The target is the archaeal molybdopterin converting factor subunit 1: MVTVKFFASFREKIGKSEIKLSTGGETTVENVIEALEKKIPGLKKLIAEGNAVVALNEEVAAEDAVVKEGDEIAIFPPVSGGCRHD

The starting nanobody, numbered sequentially along the chain, is: QVQLVESGGGSVQAGGSLRLSCAASGNTSSIRAIGWFRQAPGKEREGVAALRLLLRTKYYADSVKGRFTVSLDNAKNTVYLQMNSLKPEDTALYYCAALSSPPIPGRPVFGGYDYWGQGTQVTVSA

In silico complex, binder last:
Amino acid sequence: MVTVKFFASFREKIGKSEIKLSTGGETTVENVIEALEKKIPGLKKLIAEGNAVVALNEEVAAEDAVVKEGDEIAIFPPVSGGCRHD
Amino acid sequence: QVQLVESGGGSVQAGGSLRLSCAASGNTSSIRAIGWFRQAPGKEREGVAALRLLLRTKYYADSVKGRFTVSLDNAKNTVYLQMNSLKPEDTALYYCAALSSPPIPGRPVFGGYDYWGQGTQVTVSA
Repeated sequence: MVTVKFFASFREKIGKSEIKLSTGGETTVENVIEALEKKIPGLKKLIAEGNAVVALNEEVAAEDAVVKEGDEIAIFPPVSGGCRHD
Repeated sequence: QVQLVESGGGSVQAGGSLRLSCAASGNTSSIRAIGWFRQAPGKEREGVAALRLLLRTKYYADSVKGRFTVSLDNAKNTVYLQMNSLKPEDTALYYCAALSSPPIPGRPVFGGYDYWGQGTQVTVSA
């Protein structure tokens, strides 16, 4: 199982603080979000419009980061102070 | 299924700027990334810049970092490559490409692109 947690405005708009998925092996952050879209229609749009930051096991991750069983993904809005994203 | 049309190529003197456009049509909802590639005569095609669409992550080849910028106009389904401080070694046929296949772990940044434009020529004279 992979645990996906939603924070701040994402938690509020989605109405859940977390959801668990079975991945059937190694996958990517993008594939997990694709699978979540089926359970939460409009999630990809919220991510794009909210400039979401995704962390994998507490480290910021890109779309192609490798996700394994037991991993934890966090989705949250950008934080101010110290990081710029293009 | 996905069609890509480049524009904005041309001739410019060293130090100049050009902006390339990549207009996507067809099944654009399936596109996961847009990449810019180039091929100079006698050389292999190389990746230049890429934009992953979900989290808007941008990648650049070391040779262009700081000079080239990739960006997206979502309303027009168009990705741009702004090329500043052009050098003669930037002379090449420039392609845009789309990645629509499912991602796999370990795929190189510029690997797996499955739709390609016809290319637009960029010529930088000394």

All structures and outcomes here are computed predictions, and none has been measured.

## R32Q/L54N

The binder's R32, in CDR1, forms salt bridges with target E30 and E34, while L54, in CDR2, packs against target E30, I33, K44 and E63. The mutant ranks far below the start and has no reliable pose. Lost charge pairing, lost hydrophobic packing or both could be responsible.

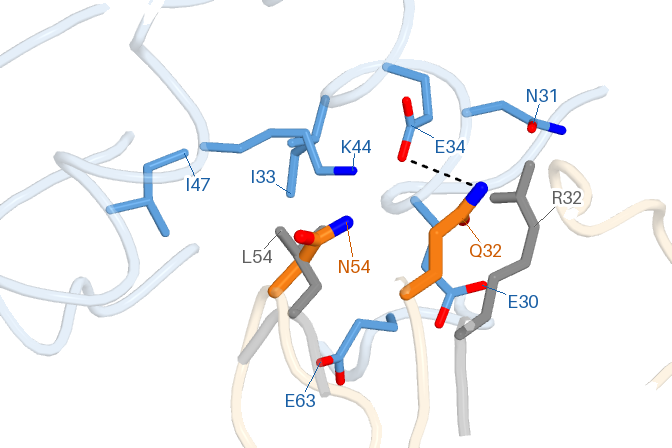
L54N and R32Q (old side chains gray, new ones orange) with target residues in blue, including E30, I33, E34 and K44. In every panel, a dashed line is a polar contact in that particular model; the text counts only contacts that most of the models share.

## L53D/L55E/Y59F/P103S

Binder L53 and Y59 only graze the target. L55 rests on target V54 and E63, and P103, in CDR3, meets target E30 and N31. Predicted affinity decreases sharply, and no convincing complex forms. Two new carboxylates near the acidic E63 are plausible culprits, though neither is tested alone.

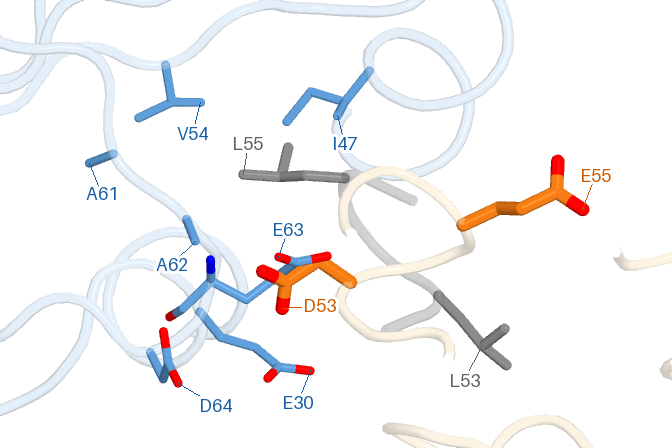
L55E and L53D laid onto the earlier pose, near target V54, E63 and D64.

## G111D

G111 lies in CDR3 and has no steady contact with the target. The mutant ranks higher and becomes the running best. The aspartate makes no lasting contact either, so any explanation, such as a less flexible loop, is speculative.

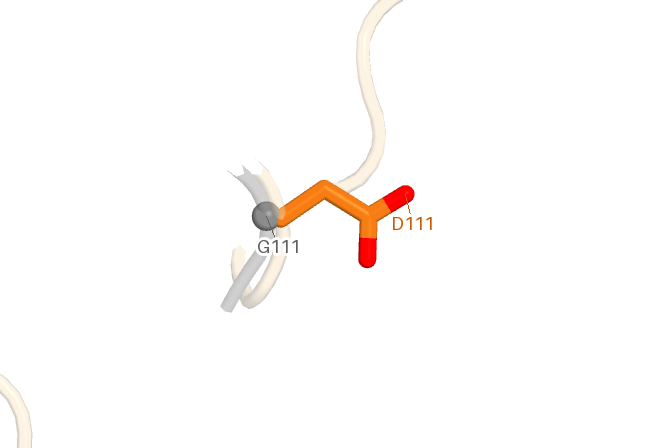
G111D, with no target residue close enough to draw.

## P105S

The CDR3 residue P105 lies against target E26, T27, T28 and V66. Serine here is predicted to be deleterious. It only brushes T28 and V66, suggesting that the proline ring supplies useful packing against these loops.

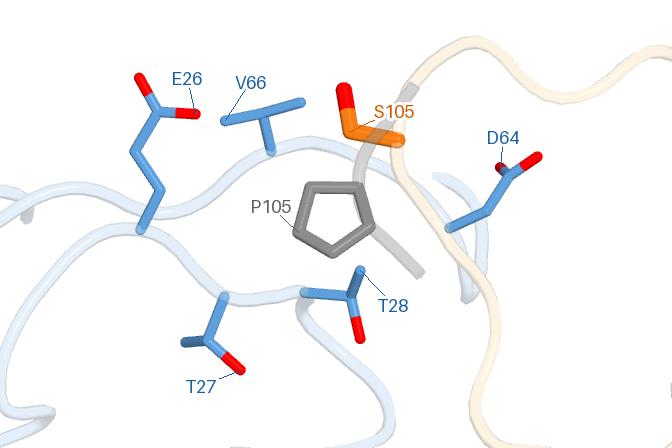
P105S beside target E26, T27, T28 and V66.

## L54F/L55A/Y59F/P103L

In the running best, both leucines pack against the target and make backbone hydrogen bonds to its E63. Binder Y59 hydrogen-bonds to target D64, and P103 touches T28, E30 and N31. The mutant ranks much lower, without a dependable pose. Enlarging one leucine while trimming the other may spoil the fit, but the other substitutions could also contribute.

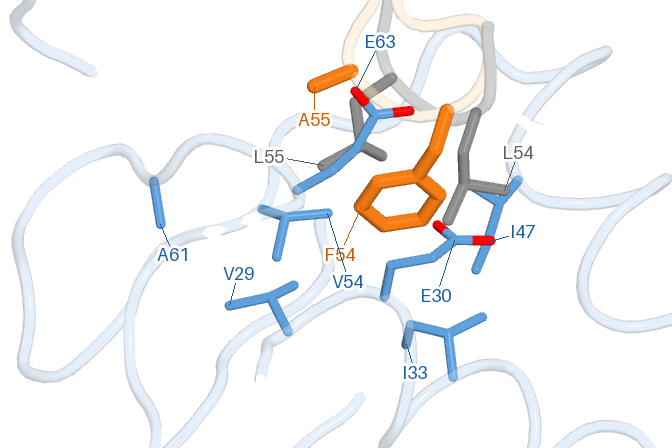
L54F and L55A among target residues including I33, I47, V54 and E63.

## R52S

R52, in CDR2, now forms a salt bridge with target E30 and leans on E63. Predicted affinity decreases with serine. The E63 contact survives, but the salt bridge goes, and binder P105 loses target V66. A short side chain probably cannot reach a polar partner from here.

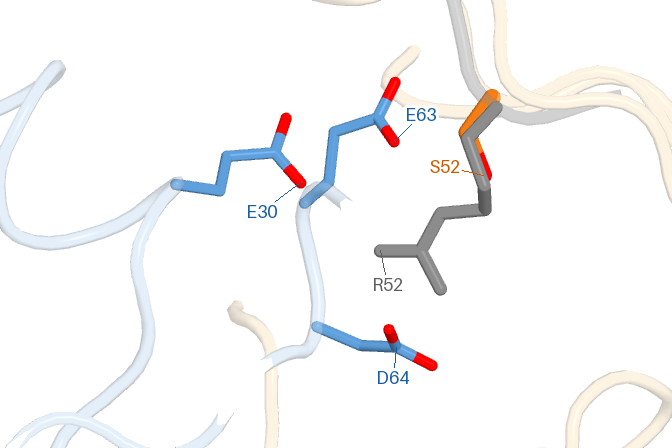
R52S facing target E30, E63 and D64.

## L54V/R56Y/Y59L/V109M

Binder L54 packs on the target's helices, R56 bonds to target E63 through the backbone, Y59 bonds to D64, and V109 skims D64. Together the substitutions are predicted to be strongly deleterious, leaving the pose uncertain. Valine's shorter reach and the removal of the Y59 hydroxyl are both candidate causes.

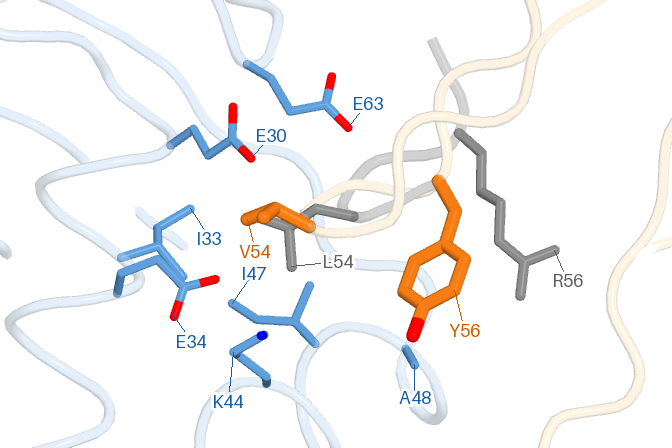
L54V and R56Y with target residues including I33, K44, I47 and E63.

## R32K/L55M/Y59H/I104V

Binder R32 pairs with target E30 and E34, L55 packs on V54 and E63, Y59 bonds to D64, and I104 grazes T28. This mutant falls far below the running best.

K32 keeps only the E34 salt bridge and sits near the like-charged target K44. H59 loses the hydrogen bond, while M55 adds contact with target A62 and V104 changes little. Binder L54 gains target I47 but loses its backbone bond, and T57 and P105 each shed a contact. These conservative changes may add up to a looser fit.

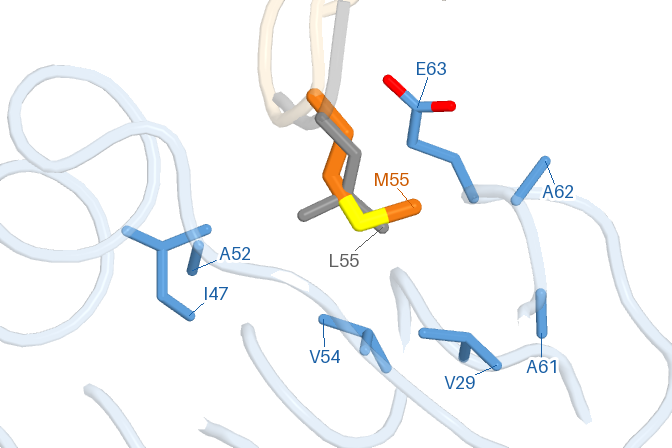
L55M near target I47, V54, A62 and E63.

## S29D/R52Y/S100T/P103R

Binder S29 and S100 make no steady contact. R52 engages target E30 and E63, and P103 meets T28, E30 and N31. Predicted affinity increases, and all four substitutions enter the running best.

Y52 gives up the salt bridge but packs on target E63 and D64. R103 trades E30 for D64 and keeps the backbone bond to N31, while D29 and T100 stay clear of the target. The new packing around D64 may help, though no single substitution can be credited.

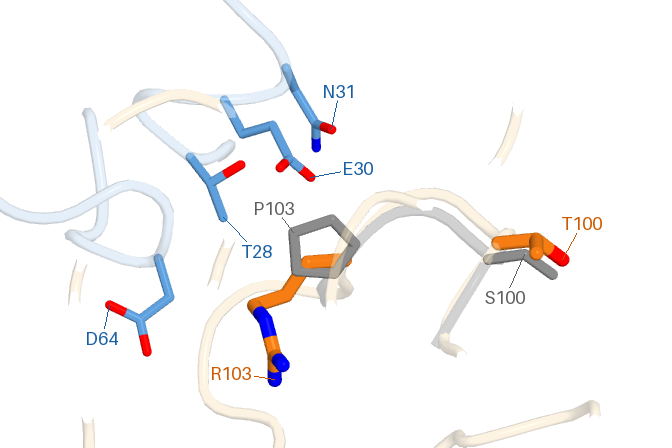
P103R and S100T with target T28, E30, N31 and D64.

## R32F/L53P/R56W/T57S

Binder R32 pairs with target E30 and E34, while L53, R56 and T57 gather around E63, with T57 also touching A62. A steep drop in predicted affinity follows, and the complex cannot be placed with confidence. Phenylalanine cannot form salt bridges, and proline may distort the CDR2 backbone.

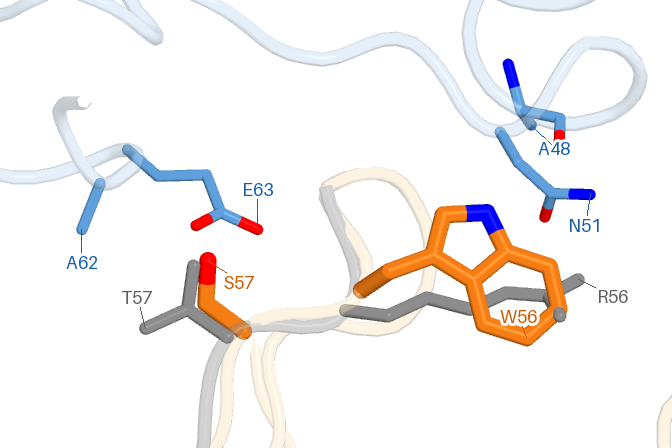
R56W and T57S laid onto the earlier pose, near target A48, A62 and E63.

## R103I/Y113M

In CDR3, R103 packs on target T28 and D64 and bonds to N31 through the backbone, whereas Y113 has no steady contact. The pair is predicted to be beneficial and is carried forward.

I103 keeps those contacts and adds target E30 and E63, and binder Y59 now packs on D64. In exchange, R32 loses its E30 salt bridge and L54 its packing on E30 and E63. A compact hydrophobic group seems to suit this spot despite its acidic neighbours, although M113, still out of contact, may contribute indirectly.

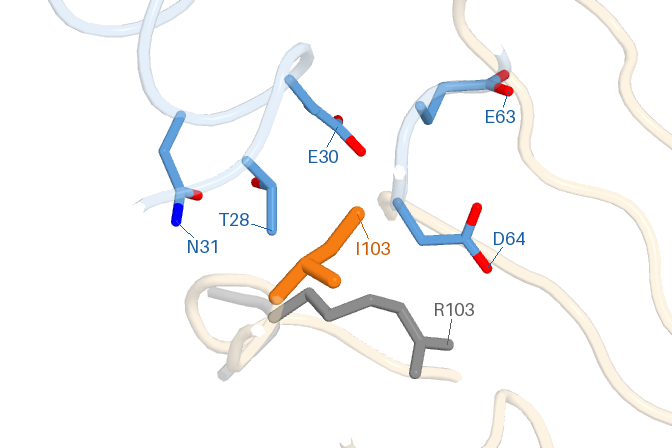
R103I amid target T28, E30, N31, E63 and D64.

## T57D

T57, in CDR2, rests on target A62 and hydrogen-bonds to E63. Aspartate alone ranks far lower and yields no credible pose. It replaces a hydroxyl with a negative charge beside a glutamate, so repulsion is the likely reason.

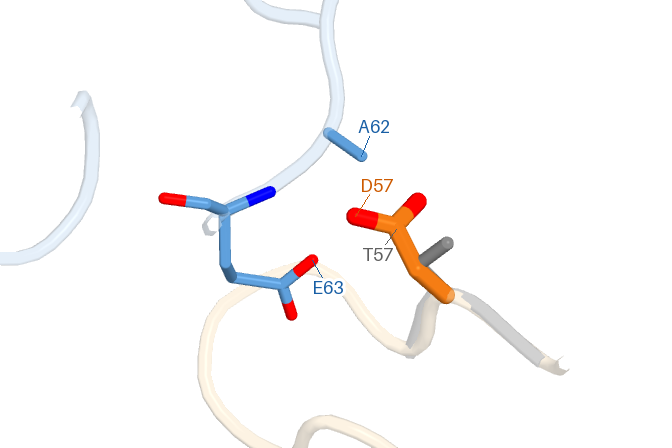
T57D laid onto the earlier pose, beside target A62 and E63.

## Y52F

Binder Y52 packs on target E63 and D64 and, in the running best, hydrogen-bonds to D64. With phenylalanine, the mutant ranks lower. The ring keeps both packing contacts but the hydrogen bond disappears, which points to a real contribution from the hydroxyl.

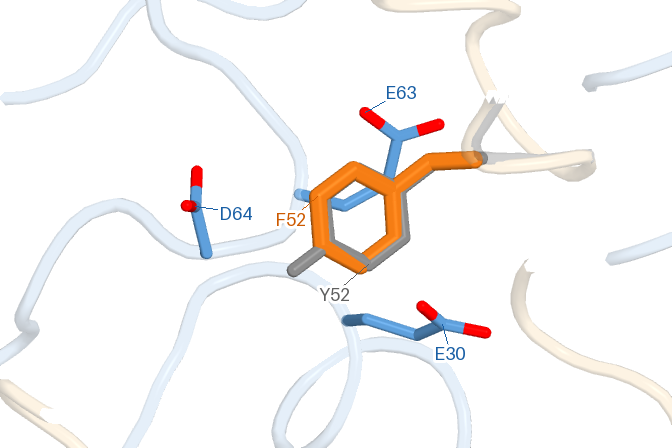
Y52F next to target E30, E63 and D64.

## R32H/R56Y/P102S/I104Q

Binder R32 forms a salt bridge with target E34, R56 makes its backbone bond to E63, and P102 and I104 lightly touch N31 and T28, respectively. The combination is predicted to be highly deleterious, with no settled pose. Histidine, shorter and mostly neutral, is probably a poor partner for E34, but its effect is not isolated.

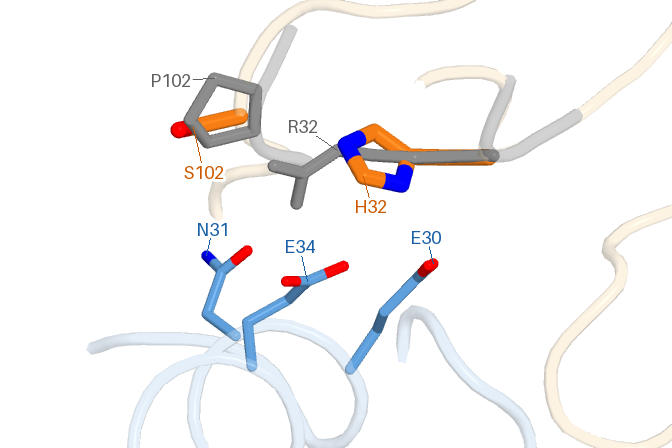
R32H and P102S laid onto the earlier pose, near target E30, N31 and E34.

## I103L/G106D

Binder I103 packs among target T28, E30, E63 and D64, and G106 just reaches V66. Predicted affinity decreases. Leucine preserves the contacts of isoleucine, but D106 lands near the negatively charged target E26. Binder Y52 also loses its bond to D64, though R32 regains its E30 salt bridge. Repulsion at 106 is a reasonable suspect, without clearing the leucine.

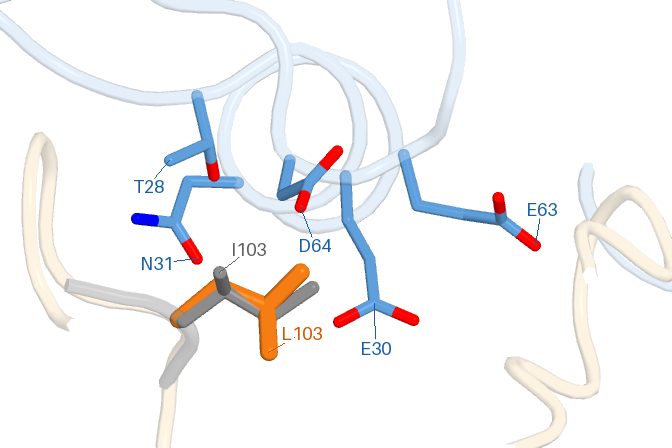
I103L surrounded by target T28, E30, N31, E63 and D64.

## D29S/Y52R/I103P/D111G

These substitutions restore starting residues. Binder Y52 and I103 both pack on target E63 and D64, while D29 and D111 have no steady contacts. The mutant ranks far lower.

R52 forms a salt bridge with target D64, but P103 retains only E30 and the backbone bond to N31. Binder R32 and L54 shift back toward E30, with L54 losing I47, and Y59 stops packing on D64. Extra salt bridges apparently do not make up for the lost packing, and the removal of D111 may also cost something.

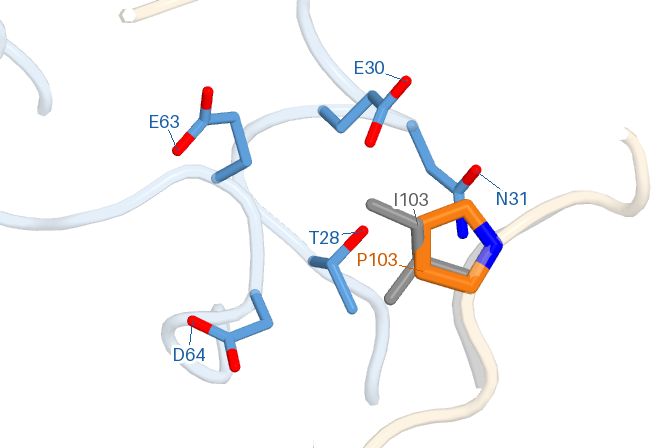
I103P with target T28, E30, N31, E63 and D64.

## Y52H/R56N/I103Q/P105Y

Binder Y52, R56 and I103 all engage target E63, and P105 covers E26, T27, T28 and V66. Predicted affinity decreases greatly, and no trustworthy pose emerges. A polar group at 103 and a bulky ring at 105 could disrupt CDR3 packing, but CDR2 changes too.

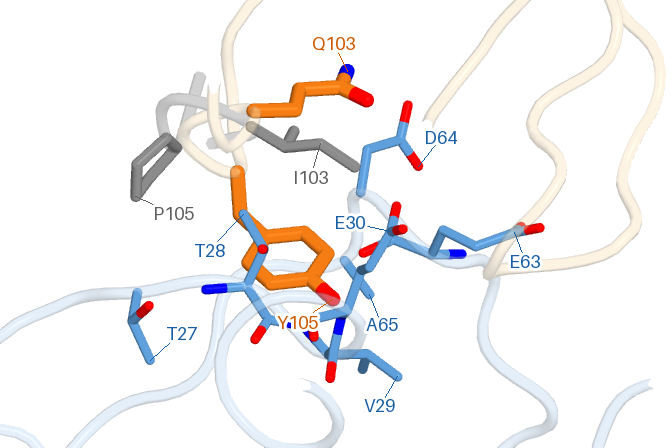
P105Y and I103Q laid onto the earlier pose, near target T27, T28, E30 and D64.

## P102R

P102, in CDR3, makes only glancing contact with target N31. The substitution is predicted to be deleterious, even though arginine packs on N31 and hydrogen-bonds to target T27. The contacts do not explain this; perhaps proline helps shape the loop.

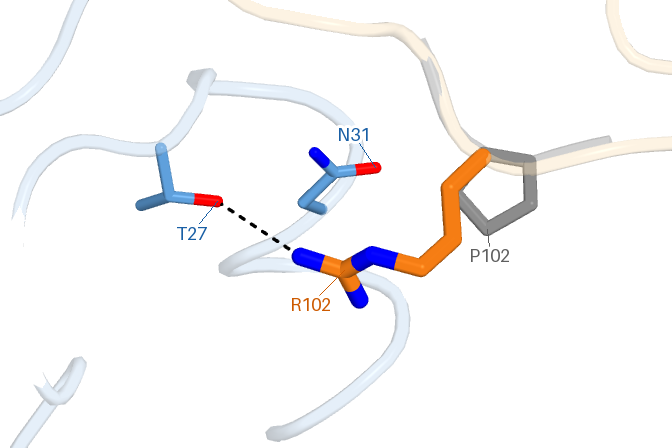
P102R beside target T27 and N31.

## A33L

The binder's A33, in CDR1, has no steady target contact. Leucine is predicted to be neutral and is not kept. It makes no lasting contact itself, and binder L54 regains target E30 without evident benefit.

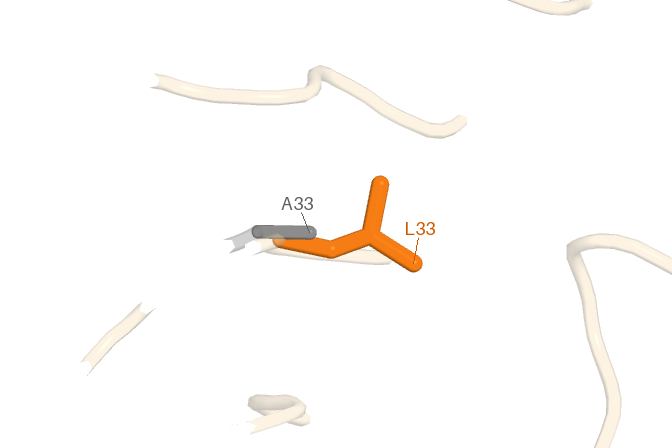
A33L, with no target residue near enough to show.

## What the target wants

The best design overall carries S29D/R52Y/S100T/P103I/G111D/Y113M. It ranks far above the start and has a confidently predicted interface.

Its sequence is: QVQLVESGGGSVQAGGSLRLSCAASGNTDSIRAIGWFRQAPGKEREGVAALYLLLRTKYYADSVKGRFTVSLDNAKNTVYLQMNSLKPEDTALYYCAALTSPIIPGRPVFDGMDYWGQGTQVTVSA

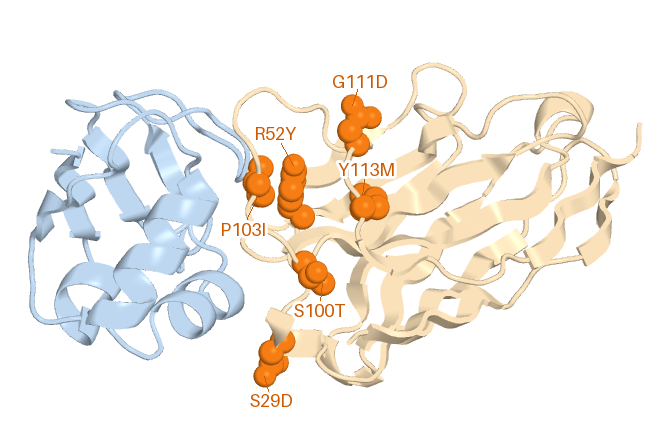
The final complex, with the target pale blue, the binder pale orange and side chains that differ from the start as orange spheres.

The predictions favor a binder that surrounds target E63 and D64 with hydrogen bonds and packing. In CDR2, the backbone at 54 to 56 bonds to E63, and hydroxyls at T57, Y52 and Y59 suit the two carboxylates, with single substitutions supporting T57 and Y52. The leucines at 54 and 55 cover target I33, I47 and V54, and R32 in CDR1 pairs with target E34, though these three were only changed alongside other residues.

In CDR3, the predictions favor a compact hydrophobic side chain such as isoleucine at 103, proline at 105 against target E26 to T28 and V66, and proline at 102. Aspartate at 111, away from the target, is also favored for reasons the contacts do not reveal. They disfavor negative charge facing the target's acidic residues, most clearly at 57 and possibly at 55 and 106, as well as serine at 52 or 105.